User: A lone proline sits in a loop at the binding site of this target, an RNA-binding S4 domain-containing protein from Actinomycetes. My binder is an antibody Fv.

Target: MNDVPVKLPIRLGQFLKLANLAESGAHARELVENGDVLLNGAPCTQRGKQLTEGDKVSAHGETITVVAE

Starting Fv: VH: QVQLVQSGAEVKKPGASVKVSCKASGYTFTDLLIHWVRQAPGQGLEWMGWIFPKKGRTNFAQIFQGRVTLTRDTSISTAYMDLNRLKSDDTAVYYCARPLPTKDNTNGQTMGVWGAGTTVTVSS VL: DIQMTQSPSSLSASVGDRVTITCQASQDITKKLNWYQQQPGKAPKLLIYDATSLQTGVPSRFSGSGSGTDFTFTISSLQPEDIGTYYCQQFSTGVTFGGGTKLEIK

Backbone model:
Amino acid sequence: MNDVPVKLPIRLGQFLKLANLAESGAHARELVENGDVLLNGAPCTQRGKQLTEGDKVSAHGETITVVAE
Amino acid sequence: QVQLVQSGAEVKKPGASVKVSCKASGYTFTDLLIHWVRQAPGQGLEWMGWIFPKKGRTNFAQIFQGRVTLTRDTSISTAYMDLNRLKSDDTAVYYCARPLPTKDNTNGQTMGVWGAGTTVTVSS
Amino acid sequence: DIQMTQSPSSLSASVGDRVTITCQASQDITKKLNWYQQQPGKAPKLLIYDATSLQTGVPSRFSGSGSGTDFTFTISSLQPEDIGTYYCQQFSTGVTFGGGTKLEIK
């Protein structure tokens, strides 16, 4: 499933946990700070970046689309 | 002040390679991507790829896969684009570009700062 | 891959005219679209990001609208310095530029 419905606003770090792209807050922080998370195809190193509808978040070769609930 | 300063014009023969440099200043080089975009004479913009200088991770347009190499030297805040096996239709201006900072608005695919371009001419 | 169809390929307009340029994406890109201006002999310059947001320092006569597949760029009152070529660029899947619209002043 490539879409995850969420209530907006949501921050990148929160979304990584909610979408199961990260196991924990510490894991999410590590992924983001290392440049291992892509936002719309580009590395995003800001864990607090607010996401918008249609944003594509990638980690571990998996891409999840943000969908407003 | 943020600047991207590119190397000078190049004239090459078919079959050769070219290396274009892009020296960044006025920000932390490792924080943001460097994009490469080219433009043949009288033609539109063509995205080639990006490099993330912190880890050297790269991404390429499919049509350049195998011909382009993107590298960087973080000690001198410089990105490099190497294009090999040059053909006459590789004659173009090659731009480097940096995204807007991600703090309050866009992502790394929104090219807010551009170099002046490097003309590469490939002719027999 | 997402194709971007930009229309018209060229146009000629008078100072003071309202100018409209369109881009159509081959699939839904939400608002993941930017607009650039390239004046003759210069590097491109970002004007509009995320379909509708005006970049800092860009005059308010420039605007963007649209979402999904159909996008419009507007100059409300054309000025002599607006000559150049305008490009849309999507970033929903990869990066794709439109073919450009060359704008000339009559």

How do they meet?

Advisor: All structures and outcomes here are computed predictions, with no binding measurements behind them. Numbering is sequential along each chain; binder residues carry VH or VL, and the rest are the target's.

That proline, Pro43, lies against VH Leu33, VH Trp50 and VH Phe52. The third VH loop hydrogen-bonds to Leu39, Asn40, Gln46 and Lys49, while VL covers Thr52 through Lys56.

User: What does VH T102N + VL S92I do?

Advisor: Predicted affinity falls sharply. In the parent sequence, VH Thr102 hydrogen-bonds to Gln46, and the VL Ser92 backbone to Lys56. The mutant cannot be placed reliably, so neither substitution can be singled out.

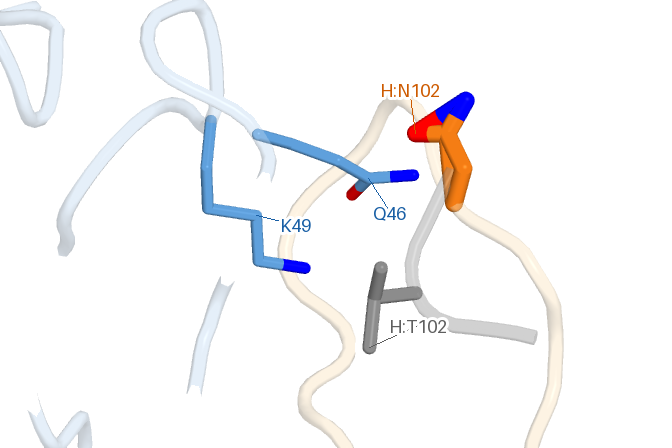
VH T102N near target Gln46 and Lys49, with the old side chain gray, the new one orange and target residues blue. These views use one predicted model apiece and draw its polar contacts as dashes; the discussion ignores those that don't recur across predictions.

User: And VH N107D + VL K32H?

Advisor: This is a far better predicted binder and becomes the parent sequence. VH Asp107 trades a hydrogen bond to the Leu39 backbone for one to Asn40, despite lying near negatively charged Asp55. VL His32 hydrogen-bonds to Asp55, replacing lysine's salt bridge there and its bonds to Thr52 and Glu53. Elsewhere, VH Asn105 gains a bond to the Gln50 backbone. The rearranged polar network may fit better, though either substitution could be responsible.

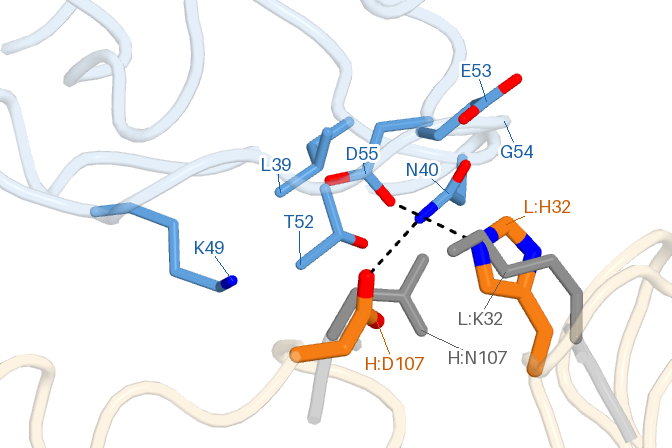
VL K32H and VH N107D around target Leu39, Asn40 and Asp55.

User: What about VH F52H + VL S92D?

Advisor: It is expected to be a much weaker binder. VH Phe52 rests against Gly35, Pro43 and Thr45, while VL Ser92 only grazes the target. No dependable arrangement emerges, but polar histidine may suit the proline patch poorly.

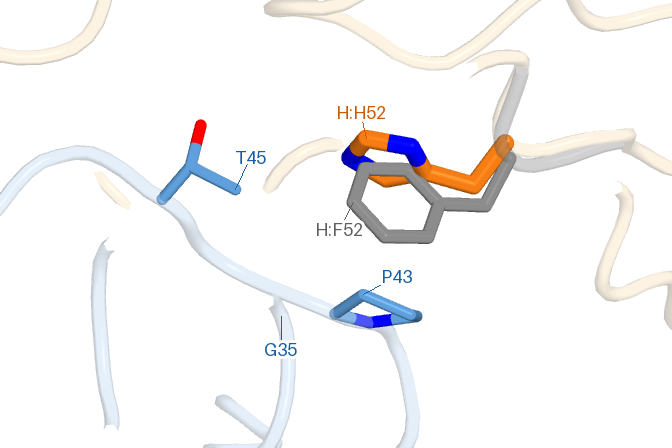
VH F52H overlaid on the parent's pose, beside target Gly35, Pro43 and Thr45.

User: How does VH W50F + VL S92G fare?

Advisor: The pair is predicted to be very harmful. VH Trp50 covers Ala42 and Pro43, and the mutant's contacts are uncertain. A smaller ring may cover less of that surface, and glycine may loosen the VL loop.

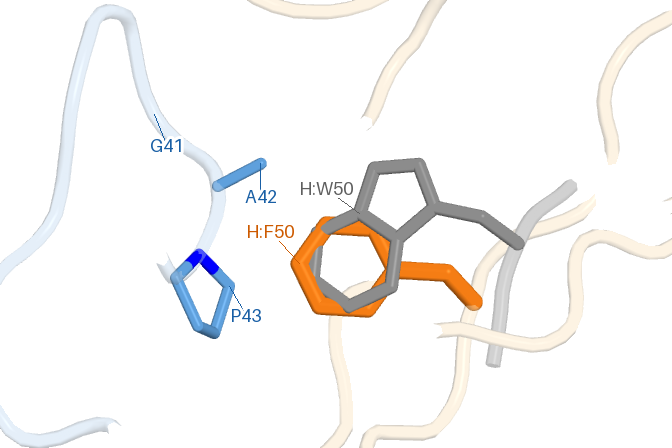
VH W50F beside target Gly41, Ala42 and Pro43.

User: What happens with VH K55D + VH R57F?

Advisor: Predicted affinity drops steeply. VH Lys55 bonds to the Asn34 backbone and forms a salt bridge with Asp36; VH Arg57 merely brushes Leu38 and Pro43. The new geometry is unresolved, but aspartate facing Asp36 could turn attraction into repulsion.

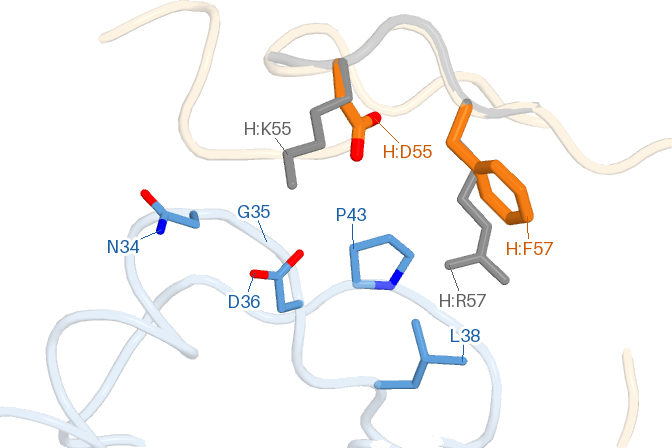
VH K55D + VH R57F overlaid on the parent's pose, near target Asn34, Asp36 and Leu38.

User: And VH D31N + VH Q109N?

Advisor: This is a poorer predicted binder. VH Asn31 loses the backbone bond to Thr45. The shorter VH Asn109 bonds to the backbones of Leu39 and Asn40 but leaves Ala42. Bonds to Asn34 and Gln50 also disappear, so the cost may be spread across the interface.

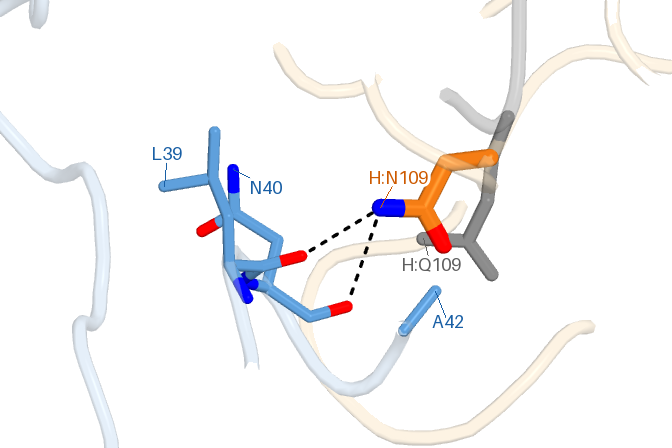
VH Q109N beside target Leu39, Asn40 and Ala42.

User: What of VH W50L + VH N105E?

Advisor: A much weaker binder is expected, with no trustworthy placement. Leucine may not replace tryptophan's broad contact with Ala42 and Pro43. Glutamate, unlike VH Asn105, has no side-chain donor to offer the Gln50 backbone.

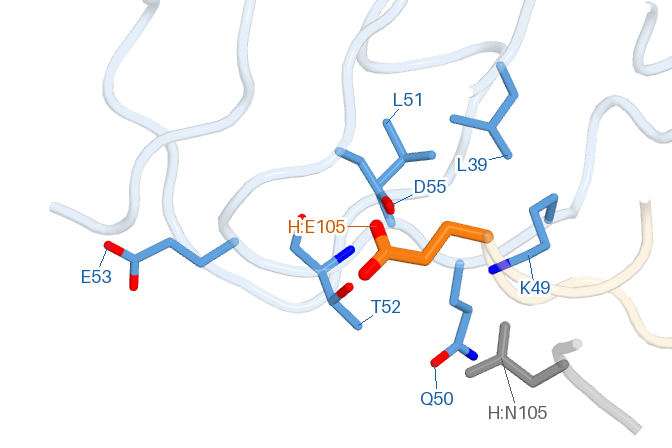
VH N105E overlaid on the parent's pose, near target Lys49, Gln50 and Glu53.

User: How about VH D31T + VH L33S + VH F52L + VH K54L?

Advisor: Predicted affinity falls a long way. The original residues bond to Thr45 and the Glu33 backbone and flank Pro43. Thinner cover over the proline is plausible, but simultaneous substitutions and an uncertain structure leave the cause open.

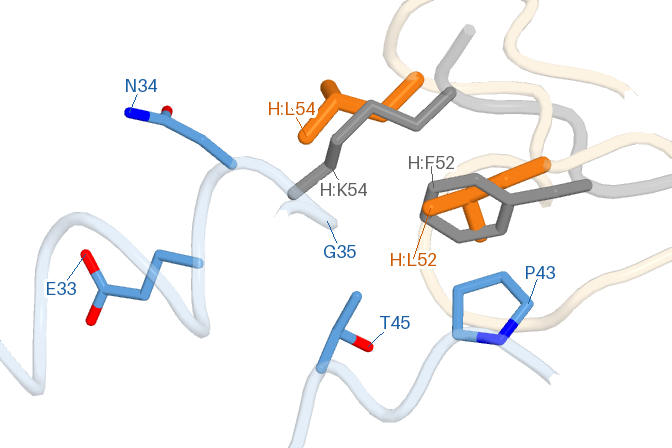
VH F52L and VH K54L near target Glu33, Pro43 and Thr45.

User: What does VH R57K + VL F91Y do?

Advisor: Predicted affinity rises, and both substitutions join the parent sequence. VH Lys57 stays as peripheral as the arginine. VL Tyr91 settles against Asn40, which phenylalanine hardly reached, and VL Thr30 and VL His32 gain contact with Gly54. A hydroxyl-bearing ring may suit this polar spot, although its effect is not isolated.

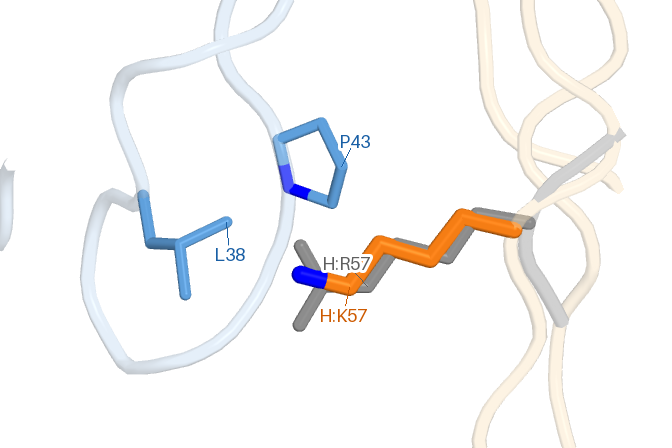
VH R57K beside target Leu38 and Pro43.

User: And VH K54L + VH Q109N + VL T30S + VL Q55H?

Advisor: Together they are predicted to be helpful, and all carry forward. VH Leu54 gives up the Glu33 backbone bond, while VH Asn109 keeps the Asn40 backbone bond but leaves Ala42. VL Ser30 exchanges contact with Gly54 for a bond to the Glu53 backbone; VL His55 makes no lasting contact. These changes do not clearly explain the gain. VH K54L and VH Q109N both appear in poorer mutants above, so a group's outcome need not apply to each member.

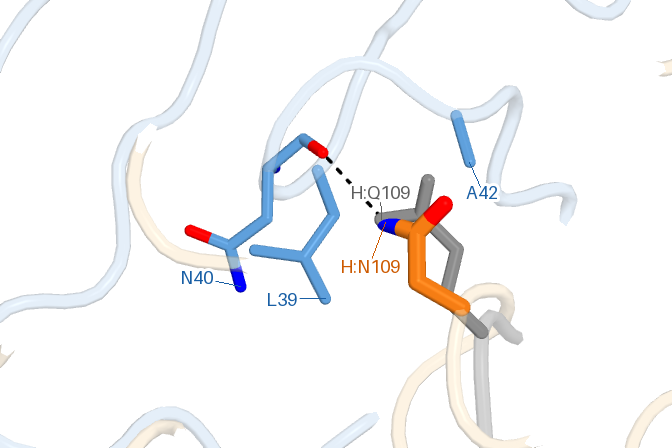
VH Q109N with target Leu39, Asn40 and Ala42.

User: What about VH L33V + VH F52Y + VH T102R + VL Y91T?

Advisor: It is a far poorer predicted binder, lacking a well-defined complex. The replaced residues touch Pro43, Thr45, Gln46 and Asn40, so changing their sizes may disturb several parts of the interface at once.

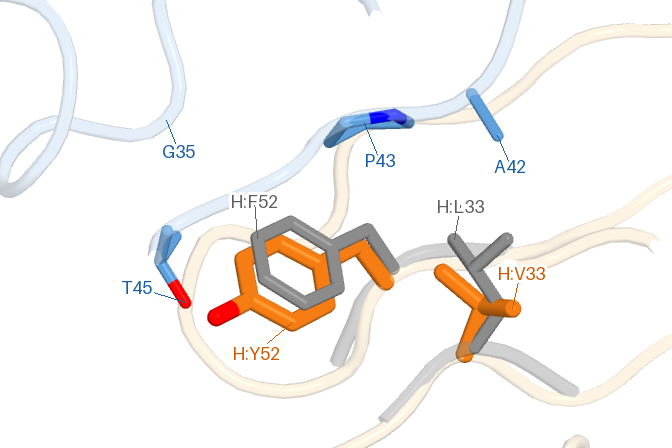
VH F52Y and VH L33V overlaid on the parent's pose, near target Ala42, Pro43 and Thr45.

User: How does VH T102F + VH N109Y fare?

Advisor: Predicted affinity plunges. VH Thr102 and VH Asn109 hydrogen-bond to Gln46 and the Asn40 backbone, respectively. Bulky rings may not fit in their place, though the modelled complex is too uncertain to show this.

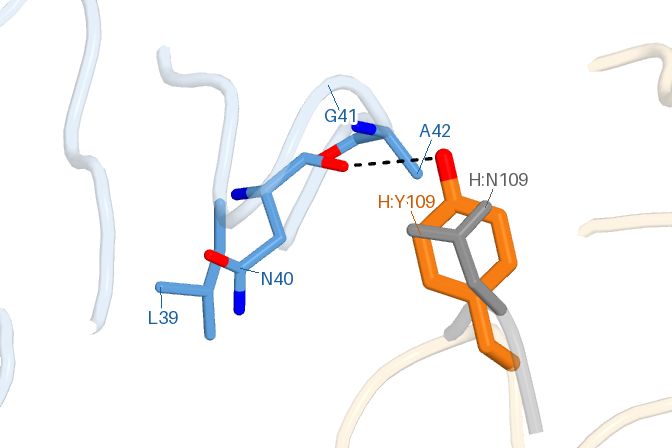
VH N109Y beside target Leu39, Asn40, Gly41 and Ala42.

User: And VH F52V + VH T106V?

Advisor: This mutant is expected to bind much more weakly. VH Val52 retains Pro43 but no longer reaches Thr45, while VH Val106 skims Lys49 just as threonine does. That suggests the ring's reach matters, without excluding a cost from the other substitution.

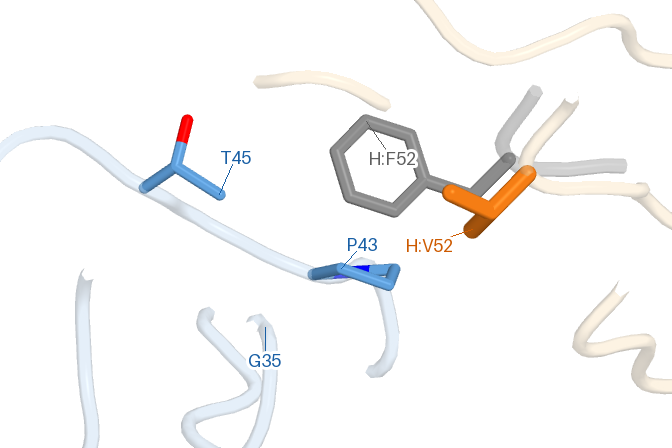
VH F52V beside target Gly35, Pro43 and Thr45.

User: What happens with VH F52I + VL S92D?

Advisor: They are predicted to be very harmful, and the new contacts cannot be read reliably. Branched isoleucine may not span Pro43 and Thr45 as the flat ring does. VL Ser92 binds Lys56 through its backbone, so adding a negative side chain guarantees no salt bridge.

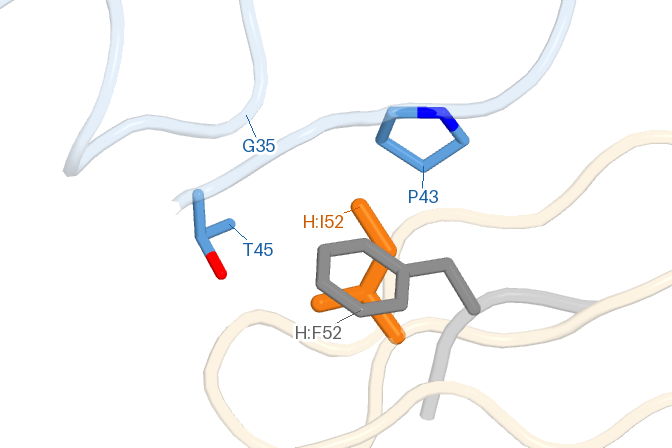
VH F52I beside target Gly35, Pro43 and Thr45.

User: What of VH T102E + VL Y91S?

Advisor: Predicted affinity falls heavily. VH Glu102 still touches Gln46 but loses the hydrogen bond, and little VL Ser91 scarcely reaches Asn40. New bonds elsewhere, to Asn34, Lys49 and the Asn40 backbone, apparently do not compensate.

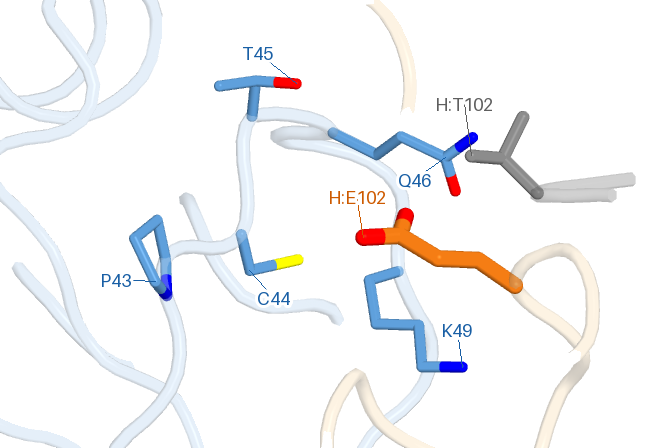
VH T102E near target Thr45, Gln46 and Lys49.

User: And VH N59S + VH D107E?

Advisor: This is a much poorer predicted binder. VH Ser59 loses a faint touch on Gly41. VH Glu107 holds no stable contact, shedding both the Asn40 bond and the closeness to Asp55. Since the charge is unchanged, side-chain length may matter here.

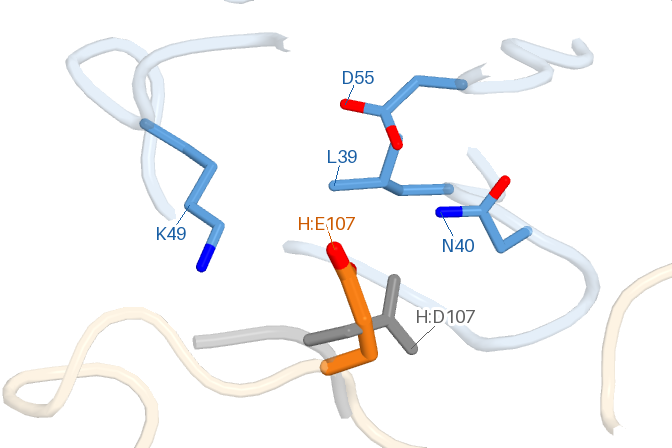
VH D107E near target Asn40, Lys49 and Asp55.

User: Which design comes out best?

Advisor: The one carrying VH K54L + VH R57K + VH N107D + VH Q109N + VL T30S + VL K32H + VL Q55H + VL F91Y. It is a far better predicted binder than the start, with a confidently modelled interface.

Final Fv: VH: QVQLVQSGAEVKKPGASVKVSCKASGYTFTDLLIHWVRQAPGQGLEWMGWIFPLKGKTNFAQIFQGRVTLTRDTSISTAYMDLNRLKSDDTAVYYCARPLPTKDNTDGNTMGVWGAGTTVTVSS VL: DIQMTQSPSSLSASVGDRVTITCQASQDISKHLNWYQQQPGKAPKLLIYDATSLHTGVPSRFSGSGSGTDFTFTISSLQPEDIGTYYCQQYSTGVTFGGGTKLEIK

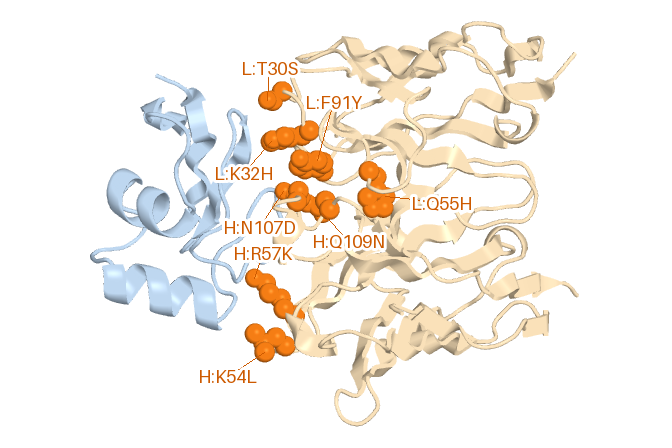
The final complex, with the target pale blue, the binder pale orange and side chains that differ from the start as orange spheres.

User: What does this target want from a binder?

Advisor: The predictions favor broad nonpolar cover over Ala42, Pro43 and Thr45, supplied by aromatic VH Trp50 and VH Phe52 alongside VH Leu33. Around Asn40, they favor short hydrogen-bonding side chains, VH Asp107 and VH Asn109, plus the ring of VL Tyr91.

Polar partners complete the interface: VH Thr102 for Gln46, VH Asn105 for Gln50, VH Lys55 for Asn34, VL Ser30 for Glu53, VL His32 for Asp55, and VL Ser92 and VL Thr93 for Lys56.

They argue against replacing the rings over Pro43, enlarging VH Thr102 or VH Asp107, shrinking VL Tyr91, or reversing the charge of VH Lys55. Every mutant combines substitutions, so each single-position preference remains an inference.